The target is a co-chaperone DjlA N-terminal domain-containing protein from Maribacter, possibly a single domain of it: MNFEISEKLAIVKVIDALIHADGIVHNGEIHAFGKLMKILDFDANFLIQARFLETEQSISMVRNFSQEKKDMLENLMAEMAKADGFVHQKEIDMMENVLSAIKLQMHSSV

The starting binder is a nanobody (VHH): QVQLVESGGGLVQAEGSLRLSCLVSGDIFDSSLTGWYRQAPGKQREFVARINILRITRYADSVRGRFTISKDNSKKTLYLQMGSLQPEDTAVYYCRLIYRDSYWGQGTQVTVSS

Here is the predicted structure of the unmutated complex.
């Protein structure tokens, strides 16, 4: 992973905020967040630190990622959404919300 | 160890077609963002097309409508169907795979004659 610690914290904050946006946390979102923690190689202290960040600052940092970092984040999100051949709609919805928040446009042509 | 091997390049006349293939060795193909880049002589490498593991695609504006990216997970192969080729498409085409790291193939030459 090519992310700095501050970048990892910002990613986690944005996803945490999106998961909690409607006040209801679904099982698919909880499972996806657990996969994210493993991929980013962080523990509970890391999540606690992320929660002290301000949401808007974290969104701004992620929006300012290079295209390479945004591509890596897209793959990270897609991997979280597709676990062992199972894709939960809430994981797809979360991925789309994050990609929209960082202004990464997807062009569908399949 | 992950290896990417491109094939299908060559010389083709303008308005012609080519299909590039990228065979990926290793177990991570199904979990990877995959794509094509190209580099013309004296220019920087540029994005061409990509497809993620949910099969959502993106294209550079210069190739949209002419090129189609696809993949076959059973064959661990990424494809680029190139149509309506123009001399400006002449480049070395590189396969790229993004998992936890970024991997590149060695490239295949595509030459479009006028």
């Amino acid at each position: 992973m090519n992310f700095e610690i501050s970048e990892k914290l910002a990613i986690v904050k944005v996803i945490d905020a999106l998961i909690h946006a409607d006040g209801i946390v679904h099982n698919g979102e909880i499972h996806a967040f657990g996969k994210l923690m493993k991929i980013l190689d962080f523990d509970a202290n890391f999540l606690i630190q992320a929660r002290f960040l301000e949401t808007e600052q974290s969104i701004s940092m992620v929006r300012n990622f290079s295209q390479e970092k945004k591509d890596m984040l897209e793959n990270l999100m897609a991997e979280m959404a597709k676990a062992d051949g199972f894709v939960h709609q809430k994981e797809i919805d979360m991925m789309e919300n994050v990609l929209s928040a960082i202004k990464l446009q997807m062009h569908s042509s399949v | 160890q992950v290896q990417l091997v491109e094939s299908g390049g060559g010389l083709v006349q303008a308005e012609g077609s080519l299909r590039l293939s990228c065979l990926v060795s290793g177990d991570i193909f199904d979990s990877s963002l995959t794509g094509w880049y190209r580099q013309a002589p004296g220019k920087q490498r540029e994005f061409v097309a990509r497809i993620n593991i949910l099969r959502i695609t993106r294209y550079a504006d210069s190739v949209r409508g002419r090129f189609t990216i696809s993949k076959d997970n059973s064959k661990k192969t990424l494809y680029l169907q190139m149509g309506s080729l123009q001399p400006e498409d002449t480049a070395v085409y590189y396969c790229r795979l993004i998992y936890r790291d970024s991997y590149w193939g060695q490239g295949t030459q595509v030459t479009v004659s006028s």

The site is mostly helical. On the target, acidic Asp71, Glu74 and Glu79 lie among Met72, Asn75, Ala78 and Lys82, with loop residues Val87, Met106 and His107 also within the binder's reach. The nanobody meets this surface with all three binding loops, CDR1, CDR2 and CDR3. Numbering runs sequentially along each chain and follows no antibody scheme.

All structures here are modeled, so every effect on binding is a prediction and not a measurement. Each round edits the best design so far, called the template.

## Round 1: Y99E

What does Y99E do in the binder's CDR3?

Predicted binding is weaker, and the template stays. Tyr99 only grazes the target's Asn75 and Glu79, and the variant cannot be placed reliably. A new negative charge near Glu79 may be repelled.

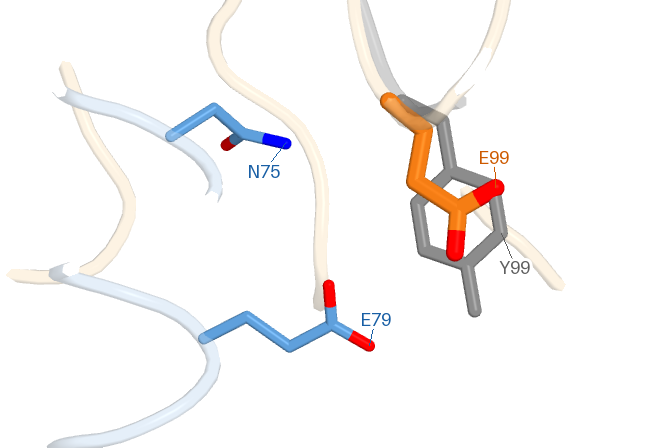
Y99E is overlaid on the template's pose, with the old side chain gray, the new one orange, and target residues Asn75 and Glu79 blue. Only one of the repeated predictions is pictured each time, with dashes for its possible hydrogen bonds; the text counts only contacts that most of the models share.

## Round 2: L33N, I53M, R58I

How do L33N in CDR1 and I53M and R58I in CDR2 fare together?

The design ranks lower and is dropped. In the template, binder Leu33 rests against target Asp71 and Asn75, Ile53 against Ala78, Glu79 and Lys82, and Arg58 against Met106 and His107. Three contact points change at once and no dependable pose emerges, so no single edit can be blamed.

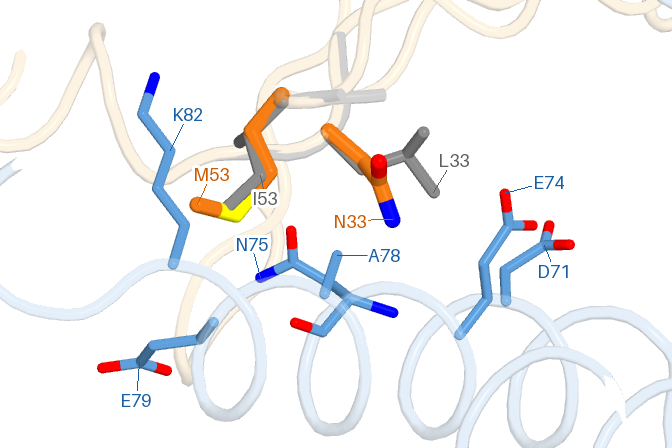
I53M and L33N are superimposed on the template's pose near target Asp71, Asn75, Ala78, Glu79 and Lys82.

## Round 3: R58E

What follows when R58E reverses a charge in CDR2?

The variant is inferior by the score and is not kept. Binder Arg58 lies against target Met106 and His107, whereas the glutamate version finds no convincing placement. Extra negative charge may suit this already acidic site poorly.

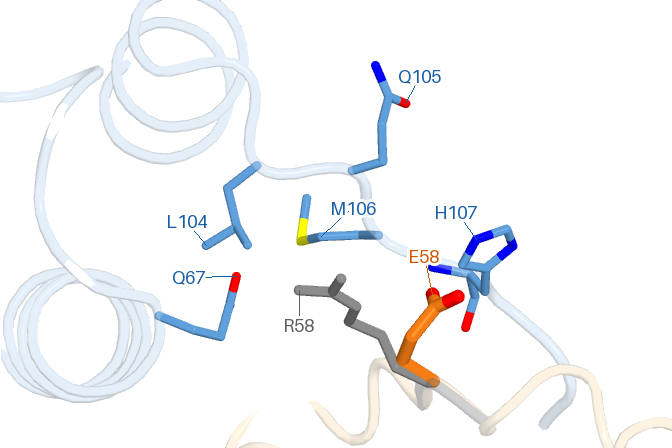
R58E is laid onto the template's pose beside target Gln67 and Leu104 through His107.

## Round 4: R58T

And if R58T puts a small, neutral side chain there?

It ranks about the same, so the template is unchanged. Thr58 holds no lasting contact with the target, which suggests that the arginine's contacts with Met106 and His107 contribute little. The glutamate's trouble therefore probably goes beyond simply losing them.

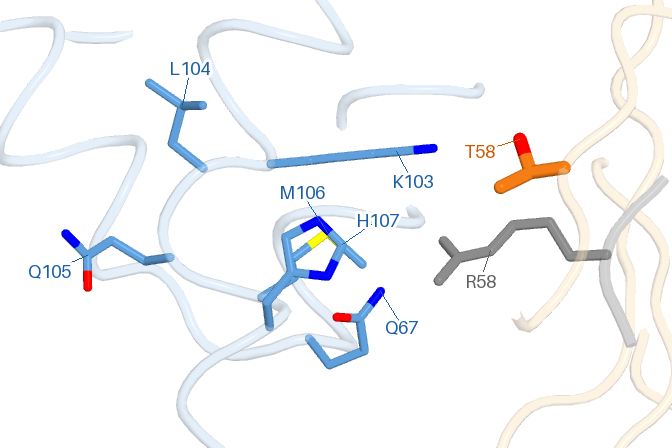
R58T is shown with target Gln67 and Lys103 through His107.

## Round 5: D30W, L33S, R50I

What comes of combining D30W and L33S in CDR1 with R50I in CDR2?

The combination ranks worse and is discarded. Binder Asp30 only brushes target Lys82, but Leu33 sits against Asp71 and Asn75, and Arg50 forms salt bridges with Asp71 and Glu74. Isoleucine cannot pair with those acids, a plausible cost, though three edits and an uncertain pose leave the cause open.

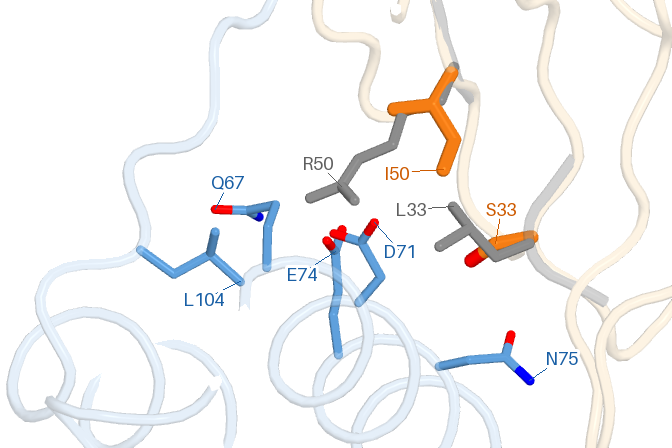
L33S and R50I are overlaid on the template's pose near target Asp71, Glu74, Asn75 and Leu104.

## Round 6: S31R

Does S31R in CDR1 make a difference?

Predicted binding is essentially unchanged, and the template keeps serine. Binder Ser31 skims target Asn75, while Arg31 makes a backbone hydrogen bond to it. Such a bond needs no particular side chain, so the added length and charge seem to go unused.

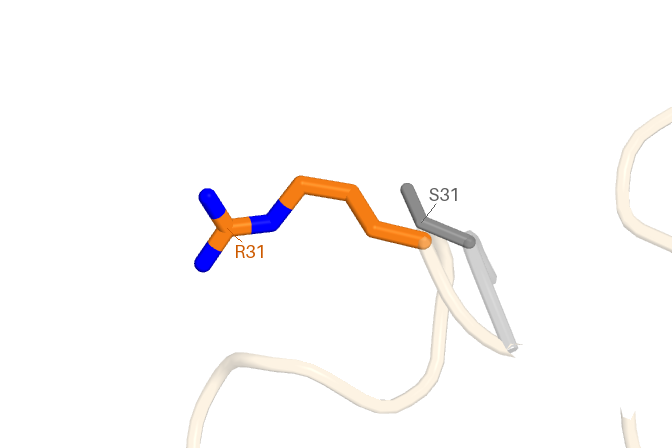
S31R appears alone, with no target residue near enough to draw.

## Round 7: R55M, R58Y, R96N

What happens when R55M, R58Y and R96N replace three binder arginines?

The result ranks lower and is set aside. In CDR2, Arg55 has no persistent partner and Arg58 meets target Met106 and His107. In CDR3, Arg96 lightly touches target Glu68 and Asp71. The variant has no reliable pose. Shedding so much positive charge near an acidic surface may hurt, but the edits are not separated here.

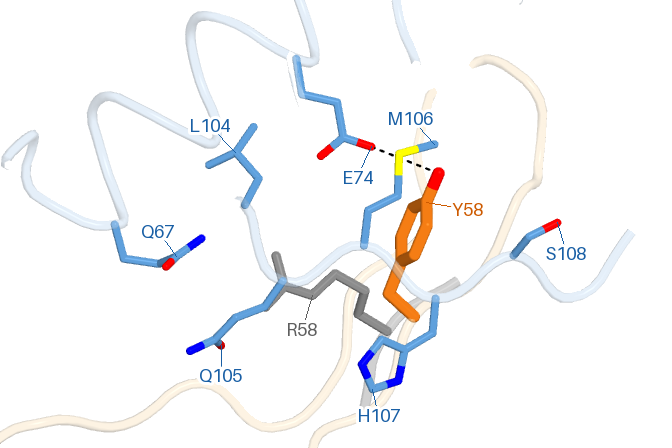
R58Y is shown with target Gln67, Glu74 and Leu104 through Ser108.

## Round 8: D30E

How does the design respond to D30E in CDR1?

It ranks about level with the template, which stays. Glutamate keeps the charge and adds a little reach, yet binder Glu30, like Asp30, makes only glancing contact with target Lys82.

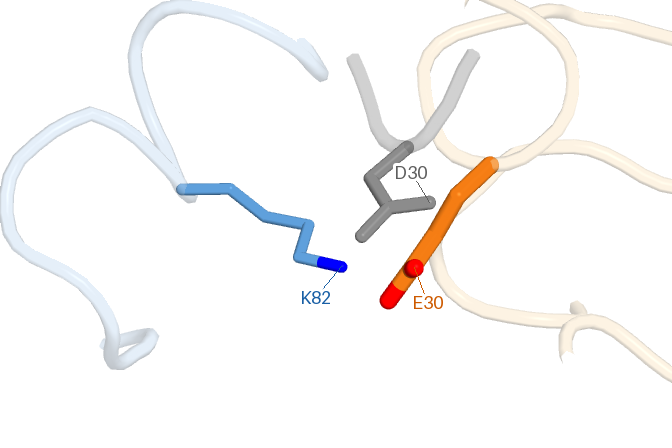
D30E is shown beside target Lys82.

## Round 9: S32G

What does removing a CDR1 side chain with S32G do?

Predicted binding is stronger, and S32G enters the template. Serine and glycine both just graze target Asn75, and binder Arg58 loses its packing against target Met106, so the contacts do not explain the gain. Glycine's backbone freedom may let the loop settle more comfortably.

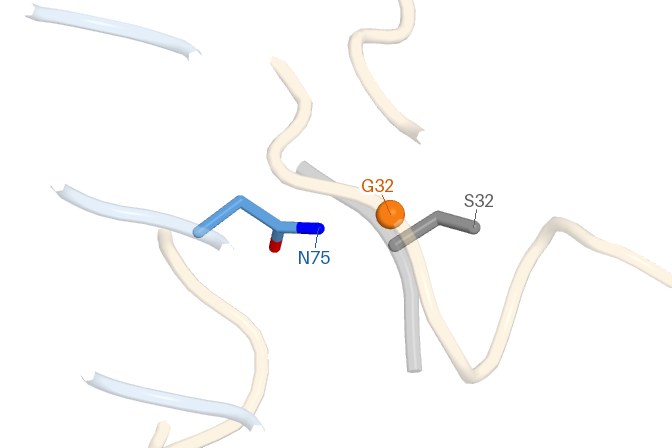
S32G is shown next to target Asn75.

## Round 10: L54A

What if L54A shortens a side chain in CDR2?

The design ranks far worse, and leucine stays. Binder Leu54 nestles among target Ala78, Lys82 and Val87, while the alanine variant has no trustworthy pose. Alanine is probably too short to cover this largely nonpolar patch, to which lysine can contribute its hydrocarbon stem.

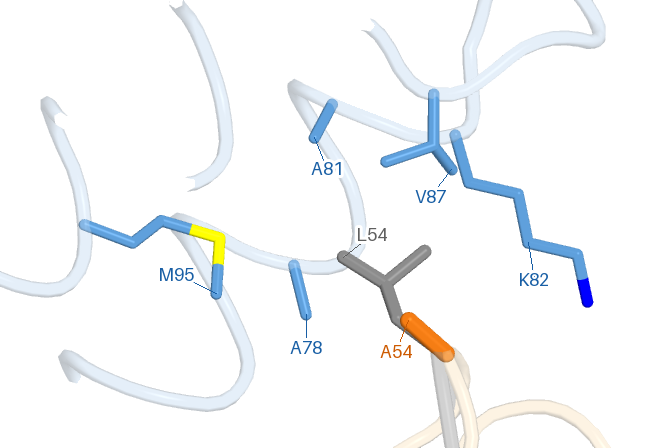
L54A is laid onto the template's pose among target Ala78, Ala81, Lys82, Val87 and Met95.

## Round 11: R58Y

How does R58Y fare as a single edit?

It ranks higher and is carried forward with S32G. In this template, binder Arg58 only brushes target Glu96 and Leu99. Tyr58 packs against target Met106, although binder Ile53 loses its contact with Lys82. Aromatic rings pair well with methionine, which may explain the gain. The same edit is part of the lower-ranked trio in round 7, on an earlier template, so a group's outcome need not apply to each member.

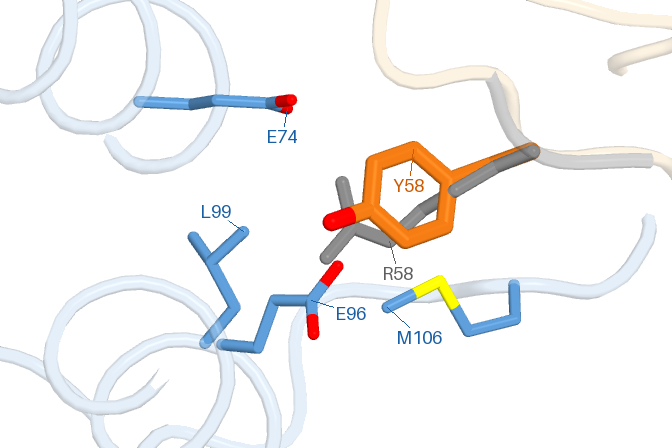
R58Y is shown with target Glu74, Glu96, Leu99 and Met106.

## Round 12: Y58F

What happens when Y58F takes the hydroxyl off that ring?

Predicted binding weakens, so tyrosine remains. Binder Phe58 still meets target Met106 and adds Gln105, and binder Ile53 regains target Lys82. These contacts do not account for the drop. The hydroxyl seems to matter, perhaps by suiting a partly exposed position, though no hydrogen bond from it to the target is seen.

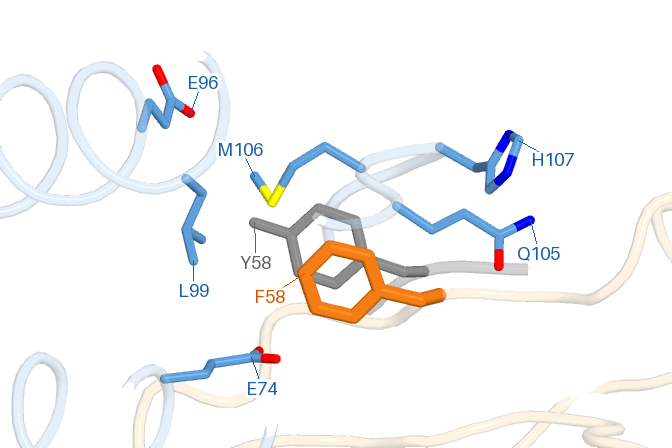
Y58F is shown among target Glu74, Glu96, Leu99 and Gln105 through His107.

## Round 13: I53W

Where does I53W in CDR2 leave the design?

It ranks far lower, and the template keeps isoleucine. Binder Ile53 fits against target Ala78 and Glu79, whereas the tryptophan variant cannot be positioned with confidence. The large double ring probably crowds the helix and may dislodge the binder's neighboring Leu54.

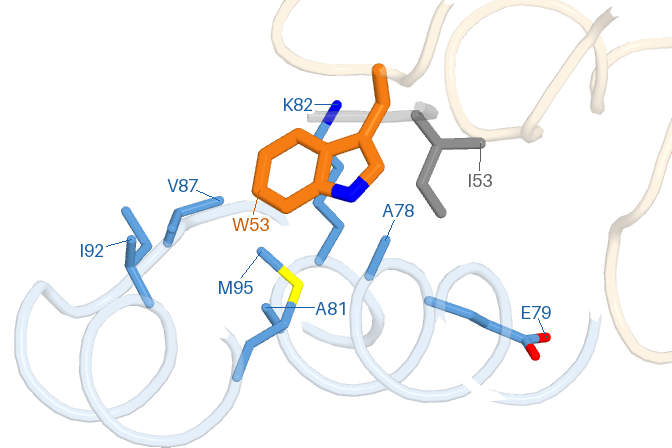
I53W is shown with target residues including Ala78, Glu79, Lys82 and Val87.

## Round 14: I98V, D101E, S102I

What is the joint effect of I98V, D101E and S102I in CDR3?

The design is superior by the score, and all three edits join the template. Binder Val98 keeps isoleucine's contacts with target Asp71 and Met72, and Glu101 keeps aspartate's hydrogen bond to the backbone of target Met1. Ile102 settles against target Glu68 and Met72, which serine hardly reaches. That added nonpolar packing is a plausible source of the gain, but none of these edits is tested alone.

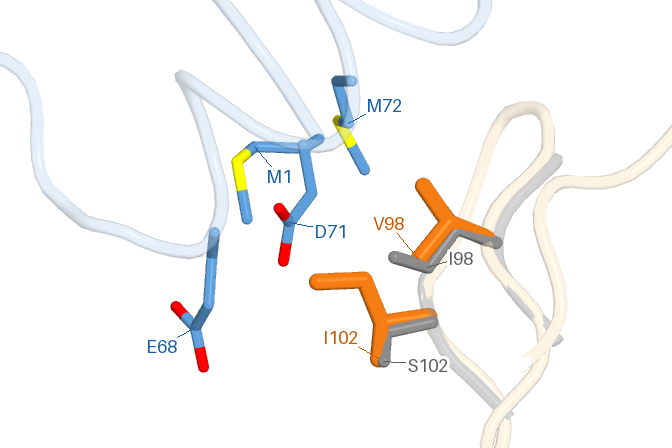
I98V and S102I are shown with target Met1, Glu68, Asp71 and Met72.

## Round 15: R50F, L54F, E101D

How do R50F and L54F in CDR2 perform alongside the reversal E101D?

Predicted binding is far weaker, and none is kept. In the template, binder Arg50 forms a salt bridge with target Glu74, leans on Leu104 and hydrogen bonds to the Gln105 backbone. Binder Leu54 covers target Ala78, Lys82, Val87 and Met95, while binder Glu101 bonds to the Met1 backbone. Phenylalanine cannot supply arginine's polar interactions and may be too bulky at position 54, but the pose is uncertain and each edit's share is unknown.

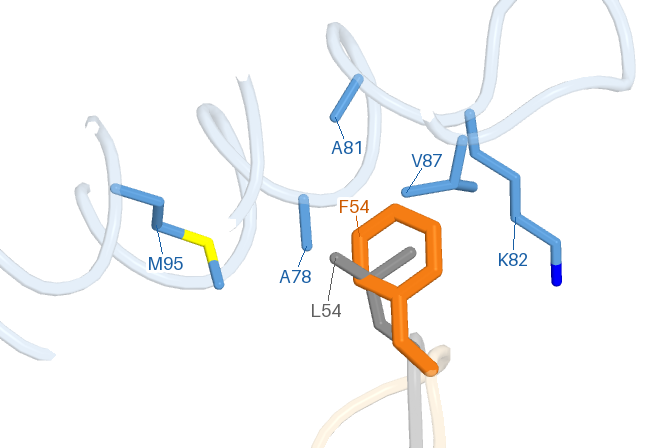
L54F is superimposed on the template's pose among target Ala78, Ala81, Lys82, Val87 and Met95.

## Round 16: Y58I

What does Y58I do by trading the ring for a branched side chain?

The variant ranks worse, and Tyr58 stays. Binder Ile58 still touches target Met106, but binder Arg50 loses its packing against target Glu74. Taken with Y58F, this suggests that nonpolar contact with Met106 is not the whole of tyrosine's advantage.

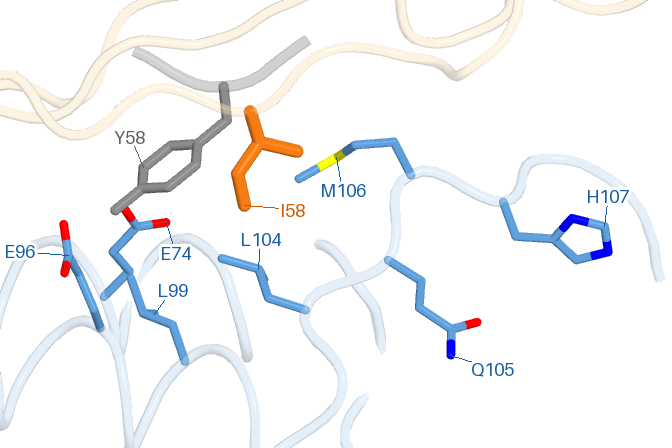
Y58I is shown with target Glu74, Glu96, Leu99 and Leu104 through His107.

## The resulting design

The best design carries S32G, R58Y, I98V, D101E and S102I: QVQLVESGGGLVQAEGSLRLSCLVSGDIFDSGLTGWYRQAPGKQREFVARINILRITYYADSVRGRFTISKDNSKKTLYLQMGSLQPEDTAVYYCRLVYREIYWGQGTQVTVSS

It ranks far better than the start, and its interface is predicted with moderate confidence.

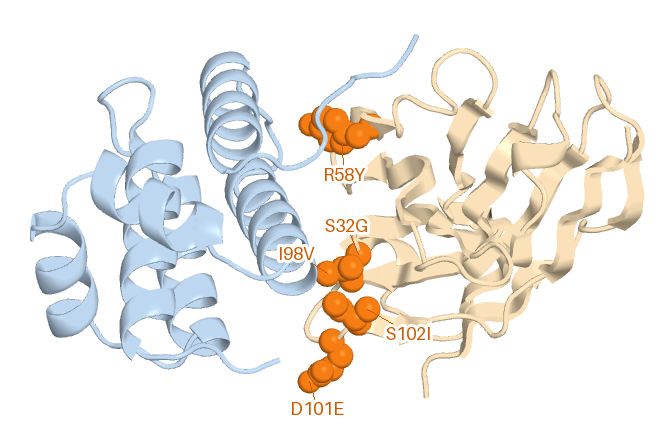
The final complex shows the target in pale blue and the binder in pale orange, with side chains that differ from the start as orange spheres.

## What this target wants from a binder

The predictions favor medium-sized aliphatic side chains at binder positions 53 and 54, over the target patch around Ala78, Lys82, Val87 and Met95. At position 58, beside target Met106, they prefer tyrosine to arginine, phenylalanine or isoleucine. Nearby, binder Tyr59 shares a backbone hydrogen bond with target His107, which also touches framework residues Asp61 and Arg64.

The favored model answers the target's acids with arginines, pairing binder Arg50 with Glu74, Arg96 with Asp71 and Arg100 with Glu79, although Arg100 also sits near the like charge of target Lys35. No single edit tests these pairs. In CDR1, glycine is preferred to serine at position 32, between Ser31 and Leu33, whose backbones hydrogen bond to target Asn75. In CDR3, Val98, Glu101 and Ile102 are favored as a set, offering nonpolar contact with target Met72 and a hydrogen bond to the Met1 backbone.

Among single edits, the predictions weigh most heavily against shrinking binder Leu54 to alanine or enlarging Ile53 to tryptophan. They also disfavor glutamate at binder positions 58 and 99, and every tested combination that replaces Leu33 or Arg50.